The target is a class F sortase from Pseudonocardiaceae.

Target sequence: MTASSAPTTVTTPPPGQRPGTIRLAAGGSARLVRREITPDGTLPIPESLDEAAWWGVGLGAPNGAAVLSGHVNWRGRTGPFDELWRAERGQPVTISDAAGLRWTYRVTEILTLHKDELPRHAERLFNARGPHRVVLVTCGGDFVGGTDGYRDNRIVVAEPVSPQAHLN

Starting nanobody binder, numbered sequentially like the target: DVQLVESGGGLVQPGGSLRLSCAASGDTGIFLSRGWYRQAPGKQRELVATIFGLGIIYYADSVKGRFTISRDNAKNTVYLQMNSLRPEDTAVYYCNAQIVDRSGTGYEYWGQGTLVTVSS

Predicted structure:
């Protein structure tokens, strides 16, 4: 399927596009890199403040969560996911995929979970089933947020504004 | 296509131990999660333990402290070490995997199940 050079039509894109970059409503941005669980069972922390880890399904997948984790702060510097602590429902989340197509999501759910409680919610939040969604999670060892921020994760769930990537 | 094969079930006395294994084969792509569910007669299937890609490990309250989930990536295998087994742990245990294929699409797979019976 090929879009015209002056497209006025909407086409159904292929599912599961690989993310490239994310932009949050207050200006936080990061390059998205896929990270694998380390042999000891932990998700590697992004190596720089301008990166966020991507795990899960791709953009526009028919089902399931695209999970993104990023720094709130690191070595005294503010990270791109710091603004998640001030996120509000309805805020845009824009992700450009690796091919340069733009995917827009909107925040629908916001949670603050103590680290001891996160496993109880993980199946609901991160599974490959259910409606396609983006799940943004704070990570890092130095951050303090919420009531007991050292032990809390801020989680923001965003759902597609449109179920299709836009080619025009 | 992905196949999950469980092994390690059997009959054991209360207080005993078993280790379940789940080997994955086929075009597995990237695992998003690996886990164990169980279903006792007349009950709904319940989640027992899961390893997620974010490094999060979940245990049901009924097994926490007695069961340990682990994996061996070289063998493409996940394990459930079950210690201090009780009669209420009697169930068919199912391996579950969620994967992302090369096109970025998520899928869920189930094994056929392995029976664990805890009885004196």
């Amino acid at each position: 399927m090929t879009a015209s050079s002056a497209p006025t039509t909407v086409t159904t894109p292929p599912p599961g596009q690989r993310p490239g970059t994310i932009r949050l409503a207050a200006g936080g941005s990061a390059r998205l890199v896929r990270r694998e669980i380390t042999p000891d069972g932990t998700l590697p922390i992004p190596e720089s403040l301008d990166e966020a880890a991507w795990w899960g399904v791709g953009l526009g997948a028919p089902n399931g969560a695209a999970v993104l984790s990023g720094h709130v702060n690191w070595r005294g510097r503010t990270g791109p996911f710091d603004e998640l602590w001030r996120a509000e429902r309805g805020q845009p989340v824009t992700i450009s995929d690796a091919a340069g197509l733009r995917w827009t999501y909107r925040v629908t759910e916001i949670l603050t979970l103590h680290k001891d409680e996160l496993p109880r919610h993980a199946e609901r939040l991160f599974n490959a089933r259910g409606p396609h969604r983006v799940v943004l999670v704070t990570c890092g060892g130095d951050f303090v947020g919420g009531t007991d921020g050292y032990r809390d994760n801020r989680i923001v769930v965003a759902e597609p504004v449109s179920p299709q990537a836009h080619l025009n | 296509d992905v196949q999950l094969v469980e092994s390690g079930g059997g009959l054991v006395q209360p207080g005993g131990s078993l280790r379940l294994s789940c080997a994955a084969s086929g075009d597995t792509g990237i695992f998003l999660s690996r886990g164990w569910y169980r279903q006792a007669p007349g009950k709904q299937r319940e989640l027992v333990a899961t390893i997620f890609g974010l490094g999060i490990i979940y245990y049901a309250d009924s097994v926490k402290g007695r069961f340990t989930i682990s994996r061996d990536n070289a063998k493409n295998t996940v394990y459930l070490q079950m210690n201090s087994l009780r009669p209420e742990d009697t169930a068919v245990y199912y391996c579950n995997a969620q994967i992302v294929d090369r096109s970025g699409t998520g899928y869920e797979y189930w094994g056929q199940g392995t029976l664990v019976t805890v009885s004196s």

All structures and binding effects described here are predicted by computation; none has been measured in a laboratory.

## Variant 1: position 53

The binder is altered by histidine in place of Gly53, in CDR2. Its predicted grip on the target is greatly loosened. Glycine only grazes the target's Ile37, Leu43 and Trp55, and with histidine no reliable binding arrangement emerges. A rigid ring probably does not fit here.

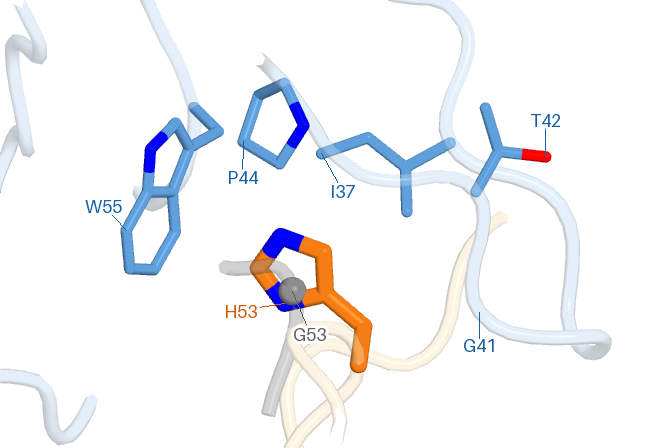
Histidine (orange) in place of Gly53 (gray), with the target's Ile37, Pro44 and Trp55 in blue. Only one of the repeated predictions is pictured each time, with dashes for its possible hydrogen bonds; the text follows the consensus of the predictions, so the two can differ.

## Variant 2: position 52

With threonine in place of Phe52, the binder is predicted to perform worse than the best design so far, still the starting sequence. Phenylalanine rests against the target's helical Ala122 and Glu123, whereas threonine merely brushes Ala122. A small polar group seems a poor partner for this surface.

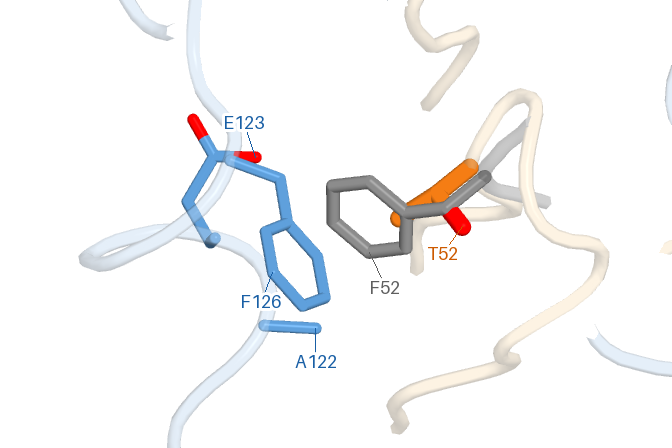
Threonine in place of Phe52, with the target's Ala122, Glu123 and Phe126.

## Variant 3: position 53

With leucine in place of Gly53, predicted interaction with the target is essentially unaffected. Leucine settles against the target's Ile37 and Trp55, so a flexible aliphatic chain apparently fits. The added contact brings no clear benefit, and glycine stays.

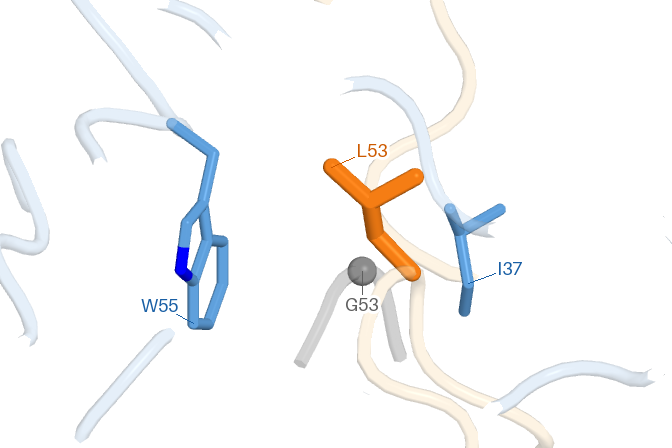
Leucine in place of Gly53, with the target's Ile37 and Trp55.

## Variant 4: position 52

Valine in place of Phe52 tightens the predicted grip, and the change is kept. Valine gives up the target's Glu123, retains Ala122 and adds Trp55 and Phe126, while the binder's Leu54 and Ile56 move toward the target loop around Pro39. Valine is shaped like threonine but lacks its hydroxyl, suggesting that nonpolar character matters here.

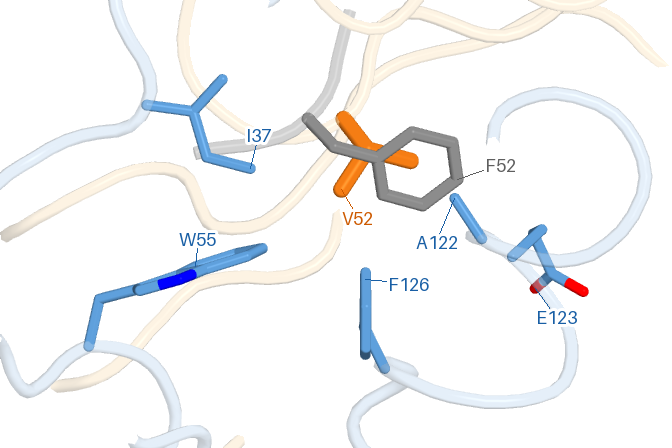
Valine in place of Phe52, with the target's Trp55, Ala122, Glu123 and Phe126.

## Variant 5: position 53

The variant with phenylalanine in place of Gly53 is predicted to perform far worse than the best design so far. Glycine's light touch on the target's Ile37 and Trp55 gives way to a complex that cannot be modelled reliably. Both rings tried here fare badly while leucine is tolerated, which points to limited room.

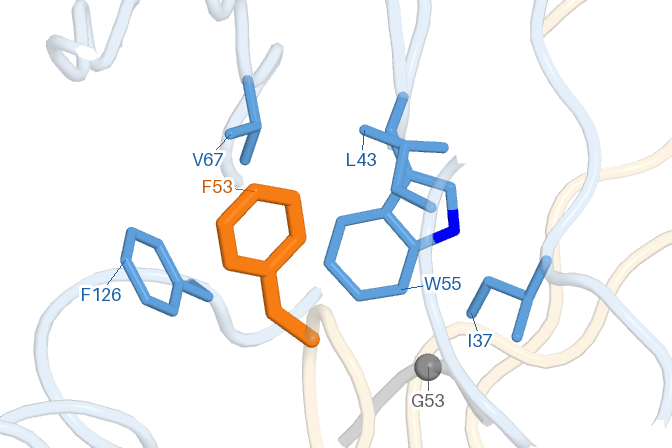
Phenylalanine in place of Gly53, with the target's Ile37, Leu43, Trp55 and Phe126.

## Variant 6: position 56

With phenylalanine in place of Ile56, in CDR2, interaction is predicted to be disfavoured. The ring keeps the target's Pro119 but leaves Ile37 and Gly41 for Leu43, Leu118, Ala122 and Phe126. Meanwhile, the binder's Tyr37 loses its hydrogen bond to Glu123 and Val52 parts from Trp55. In this setting, those losses may outweigh the new packing.

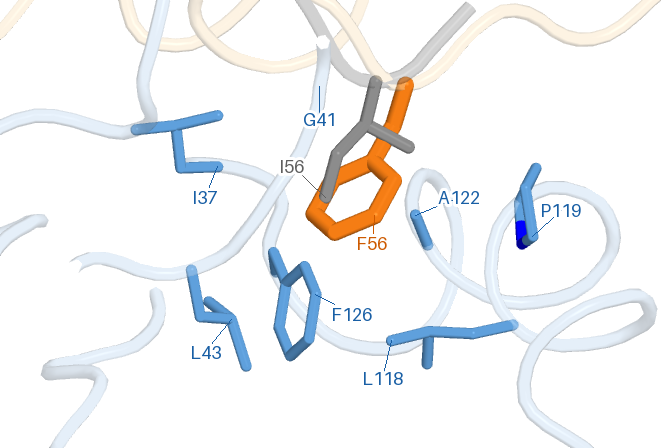
Phenylalanine in place of Ile56, with the target's Ile37, Leu118, Pro119 and Phe126.

## Variant 7: position 33

The binder receives phenylalanine in place of Ser33, in CDR1. Its modelled grip tightens, making this the best design so far. Serine has no lasting partner, whereas the ring lies against the target's Ala122, Glu123, Phe126 and Asn127. Covering this partly hydrophobic patch plausibly repays some lost CDR2 contacts.

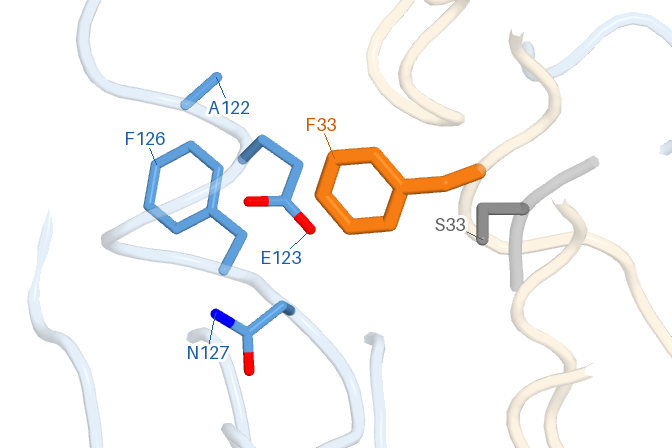
Phenylalanine in place of Ser33, with the target's Ala122, Glu123, Phe126 and Asn127.

## Variant 8: position 108

With tryptophan in place of Glu108, in CDR3, predicted performance falls far below the best design so far. Glutamate forms a salt bridge with the target's Arg129, despite lying near the like-charged Glu123. Tryptophan cannot supply that charge pairing, and no dependable placement of the binder is found.

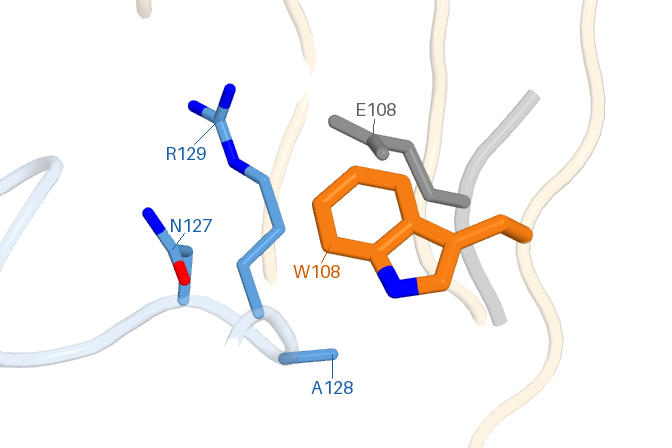
Tryptophan in place of Glu108, with the target's Asn127, Ala128 and Arg129.

## Variant 9: position 56

With leucine in place of Ile56, interaction is predicted to be favoured, and the change is carried forward. Isoleucine by now touches the target's Leu118 and Pro119; leucine instead meets Ile37, Pro39, Gly41 and Thr42. The binder's Tyr37 also gains a hydrogen bond to Arg129. Branching farther from the backbone may suit this loop.

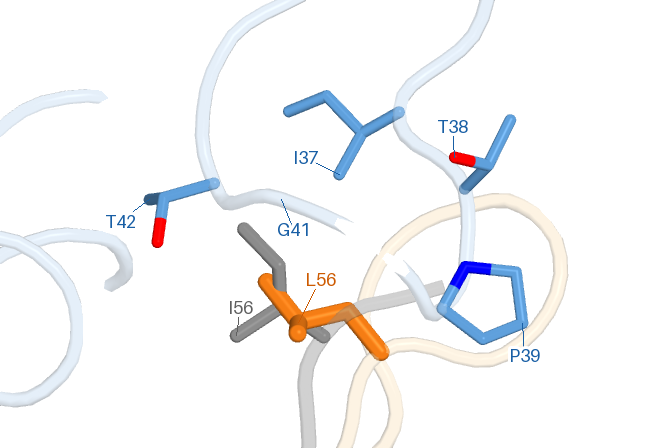
Leucine in place of Ile56, the old binder overlaid on the new pose, with the target's Ile37, Pro39, Gly41 and Thr42.

## Variant 10: position 105

Aspartate in place of Thr105, in CDR3, leaves the predicted grip about as it was. Both residues touch the target's Pro62, and aspartate adds a hydrogen bond to the backbone of Gly16. That bond may only repay the cost of shedding water, and threonine stays.

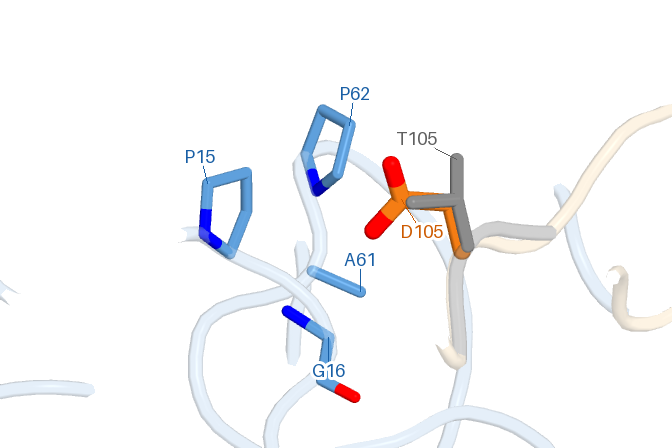
Aspartate in place of Thr105, with the target's Gly16 and Pro62.

## Variant 11: position 56

The variant with threonine in place of Leu56 is expected to perform worse than the best design so far. Threonine hydrogen-bonds to the backbone of the target's Thr42 and touches Pro119, but abandons Ile37, Pro39 and Gly41. The bond from the binder's Tyr37 to Arg129 also goes. A polar link seems not to compensate for broad nonpolar coverage.

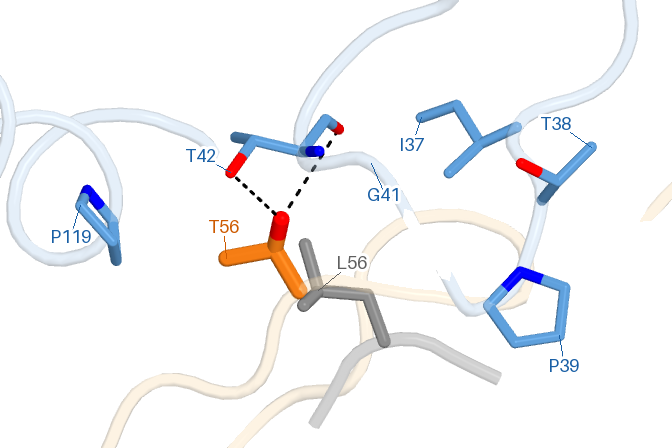
Threonine in place of Leu56, with the target's Ile37, Pro39, Thr42 and Pro119.

## Variant 12: position 108

With glycine in place of Glu108, predicted interaction is strongly disfavoured. The salt bridge to the target's Arg129 dwindles to a faint contact, and the binder's Tyr37 loses its bond to that arginine. Since both tiny and bulky replacements fare badly, the missing charge is the likely cause.

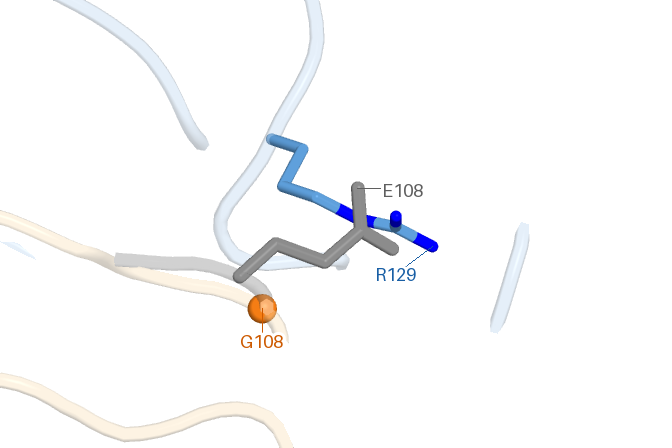
Glycine in place of Glu108, with the target's Arg129.

## Variant 13: positions 56 and 102

The binder is altered by phenylalanine in place of Leu56 and lysine in place of Arg102. Its predicted grip tightens, and both changes are kept. The ring retains the target's Pro39, Gly41 and Thr42, exchanging Ile37 for Pro119. Neither residue at CDR3 position 102 holds a steady contact, but credit cannot be divided. Phe56 sits differently than in variant 6, perhaps because Phe33 is now present.

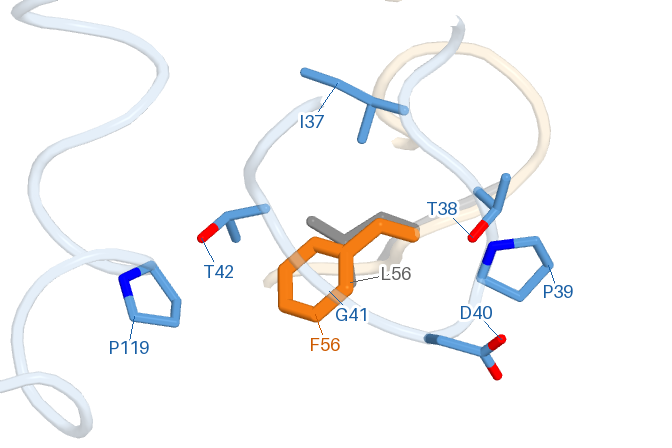
Phenylalanine in place of Leu56, with the target's Pro39, Gly41, Thr42 and Pro119.

## Variant 14: position 54

With tyrosine in place of Leu54, in CDR2, the binder is predicted to perform worse than the best design so far. Leucine lies against the target's Glu36 and makes a backbone-to-backbone hydrogen bond with Ile37. Tyrosine hardly reaches either, and the binder's Val52 and Phe56 also lose contacts with this loop. The larger ring may push the two loops apart.

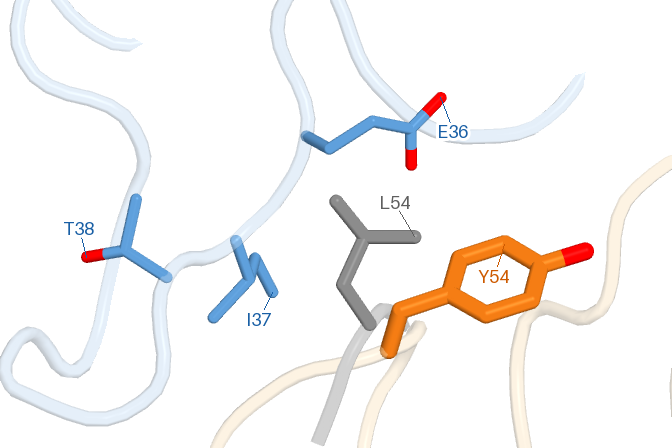
Tyrosine in place of Leu54, with the target's Glu36, Ile37 and Thr38.

## Variant 15: position 96

With arginine in place of Asn96, in CDR3, interaction is predicted to be heavily disfavoured. Asparagine just skims the target's Arg129, while arginine forms a salt bridge with Glu123. However, the binder shifts, separating its Phe33 from Trp55, Leu47 from Glu123 and Val52 from Ile37. The new bridge apparently costs more than it returns.

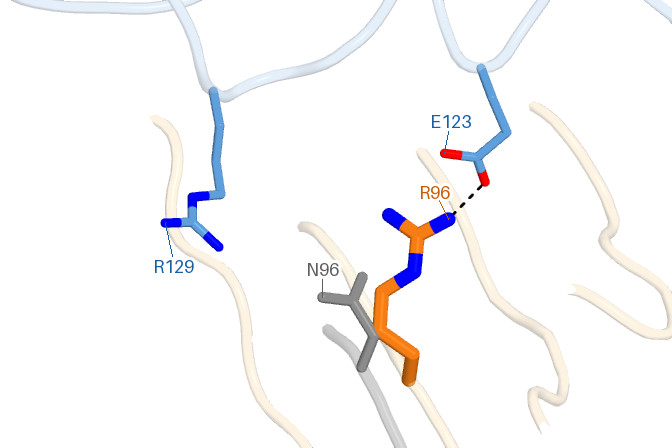
Arginine in place of Asn96, with the target's Glu123 and Arg129.

## Variant 16: positions 32 and 104

Valine in place of Leu32, together with histidine in place of Gly104, loosens the modelled grip. In CDR1, valine keeps the target's Trp55 but loses Gly56. In CDR3, histidine preserves the backbone hydrogen bond to Gly58 and adds Gly16, Arg18 and Trp54. CDR2 loses contact with Ile37 and Pro39, which may matter more, though neither change can be singled out.

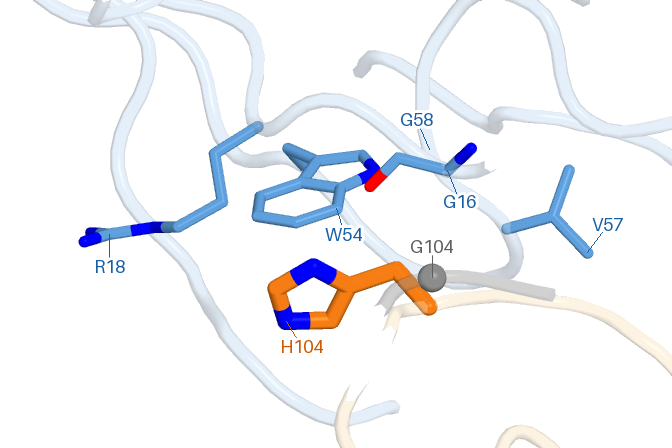
Histidine in place of Gly104, with the target's Gly16, Arg18, Trp54 and Gly58.

## Variant 17: positions 56 and 108

With valine in place of Phe56 and methionine in place of Glu108, predicted performance is far worse than for the best design so far. Valine gains the target's Ile37 but loses Pro39 and Thr42. Methionine still touches Arg129, without a salt bridge. Earlier results make the lost charge a suspect, but either change could contribute.

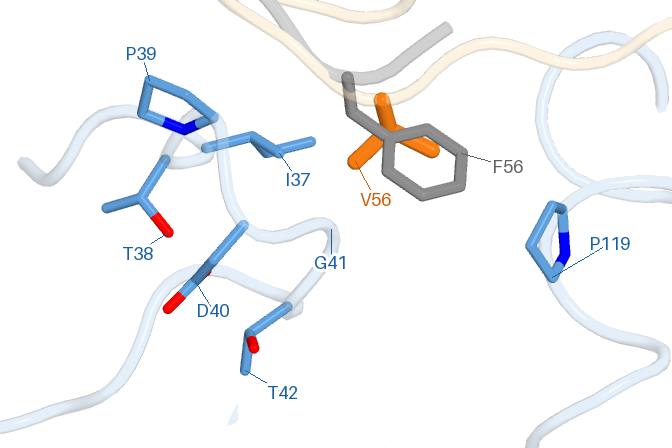
Valine in place of Phe56, with the target's Ile37, Pro39, Thr42 and Pro119.

## Variant 18: positions 32 and 33

With tyrosine in place of Leu32 and histidine in place of Phe33, predicted interaction is strongly disfavoured. Tyrosine extends beyond the target's Trp55 and Gly56 to Phe126, Asn127 and Ala128, and hydrogen-bonds to the backbone of Ala65. Histidine bonds to the backbone of Phe126 but loses Trp55 and Ala122. The binder shifts, and its Val52 leaves Ile37 and Trp55. Together, the changes seem to disturb the hydrophobic fit.

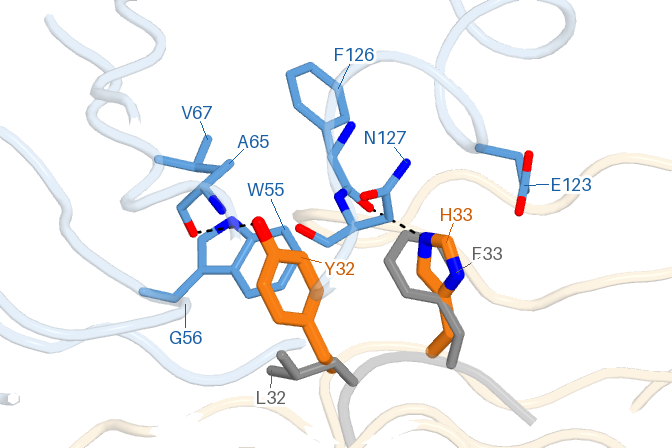
Tyrosine and histidine in place of Leu32 and Phe33, with the target's Trp55, Ala65, Phe126 and Asn127.

## What the predictions favor

The best design overall is variant 13, carrying Phe33, Val52, Phe56 and Lys102. It is predicted to bind far better than the starting nanobody, with a confidently modelled interface.

Final sequence: DVQLVESGGGLVQPGGSLRLSCAASGDTGIFLFRGWYRQAPGKQRELVATIVGLGFIYYADSVKGRFTISRDNAKNTVYLQMNSLRPEDTAVYYCNAQIVDKSGTGYEYWGQGTLVTVSS

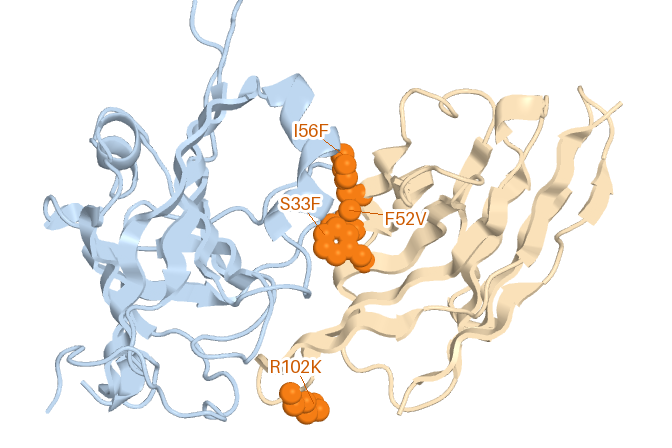
The final complex, target in pale blue and binder in pale orange, with side chains that differ from the start as orange spheres.

The predictions favor a hydrophobic centre: phenylalanine at binder position 33 against the target's Trp55 and Phe126, with a small nonpolar residue at 52. Position 56 suits leucine or, in the right surroundings, phenylalanine against the Pro39 loop. Leu54 preserves the backbone bond to the target's Ile37.

Around this centre, the models favor a negative charge at binder position 108, paired with the target's Arg129. The binder's Asp61 also pairs with Arg120, and its Tyr37 bonds to Glu123 and Arg129, though neither position is varied.

The predictions argue against rings at 53, tyrosine at 54, threonine at 52 or 56, arginine at 96 and uncharged residues at 108. Added contacts appear to help only when the fit around them survives.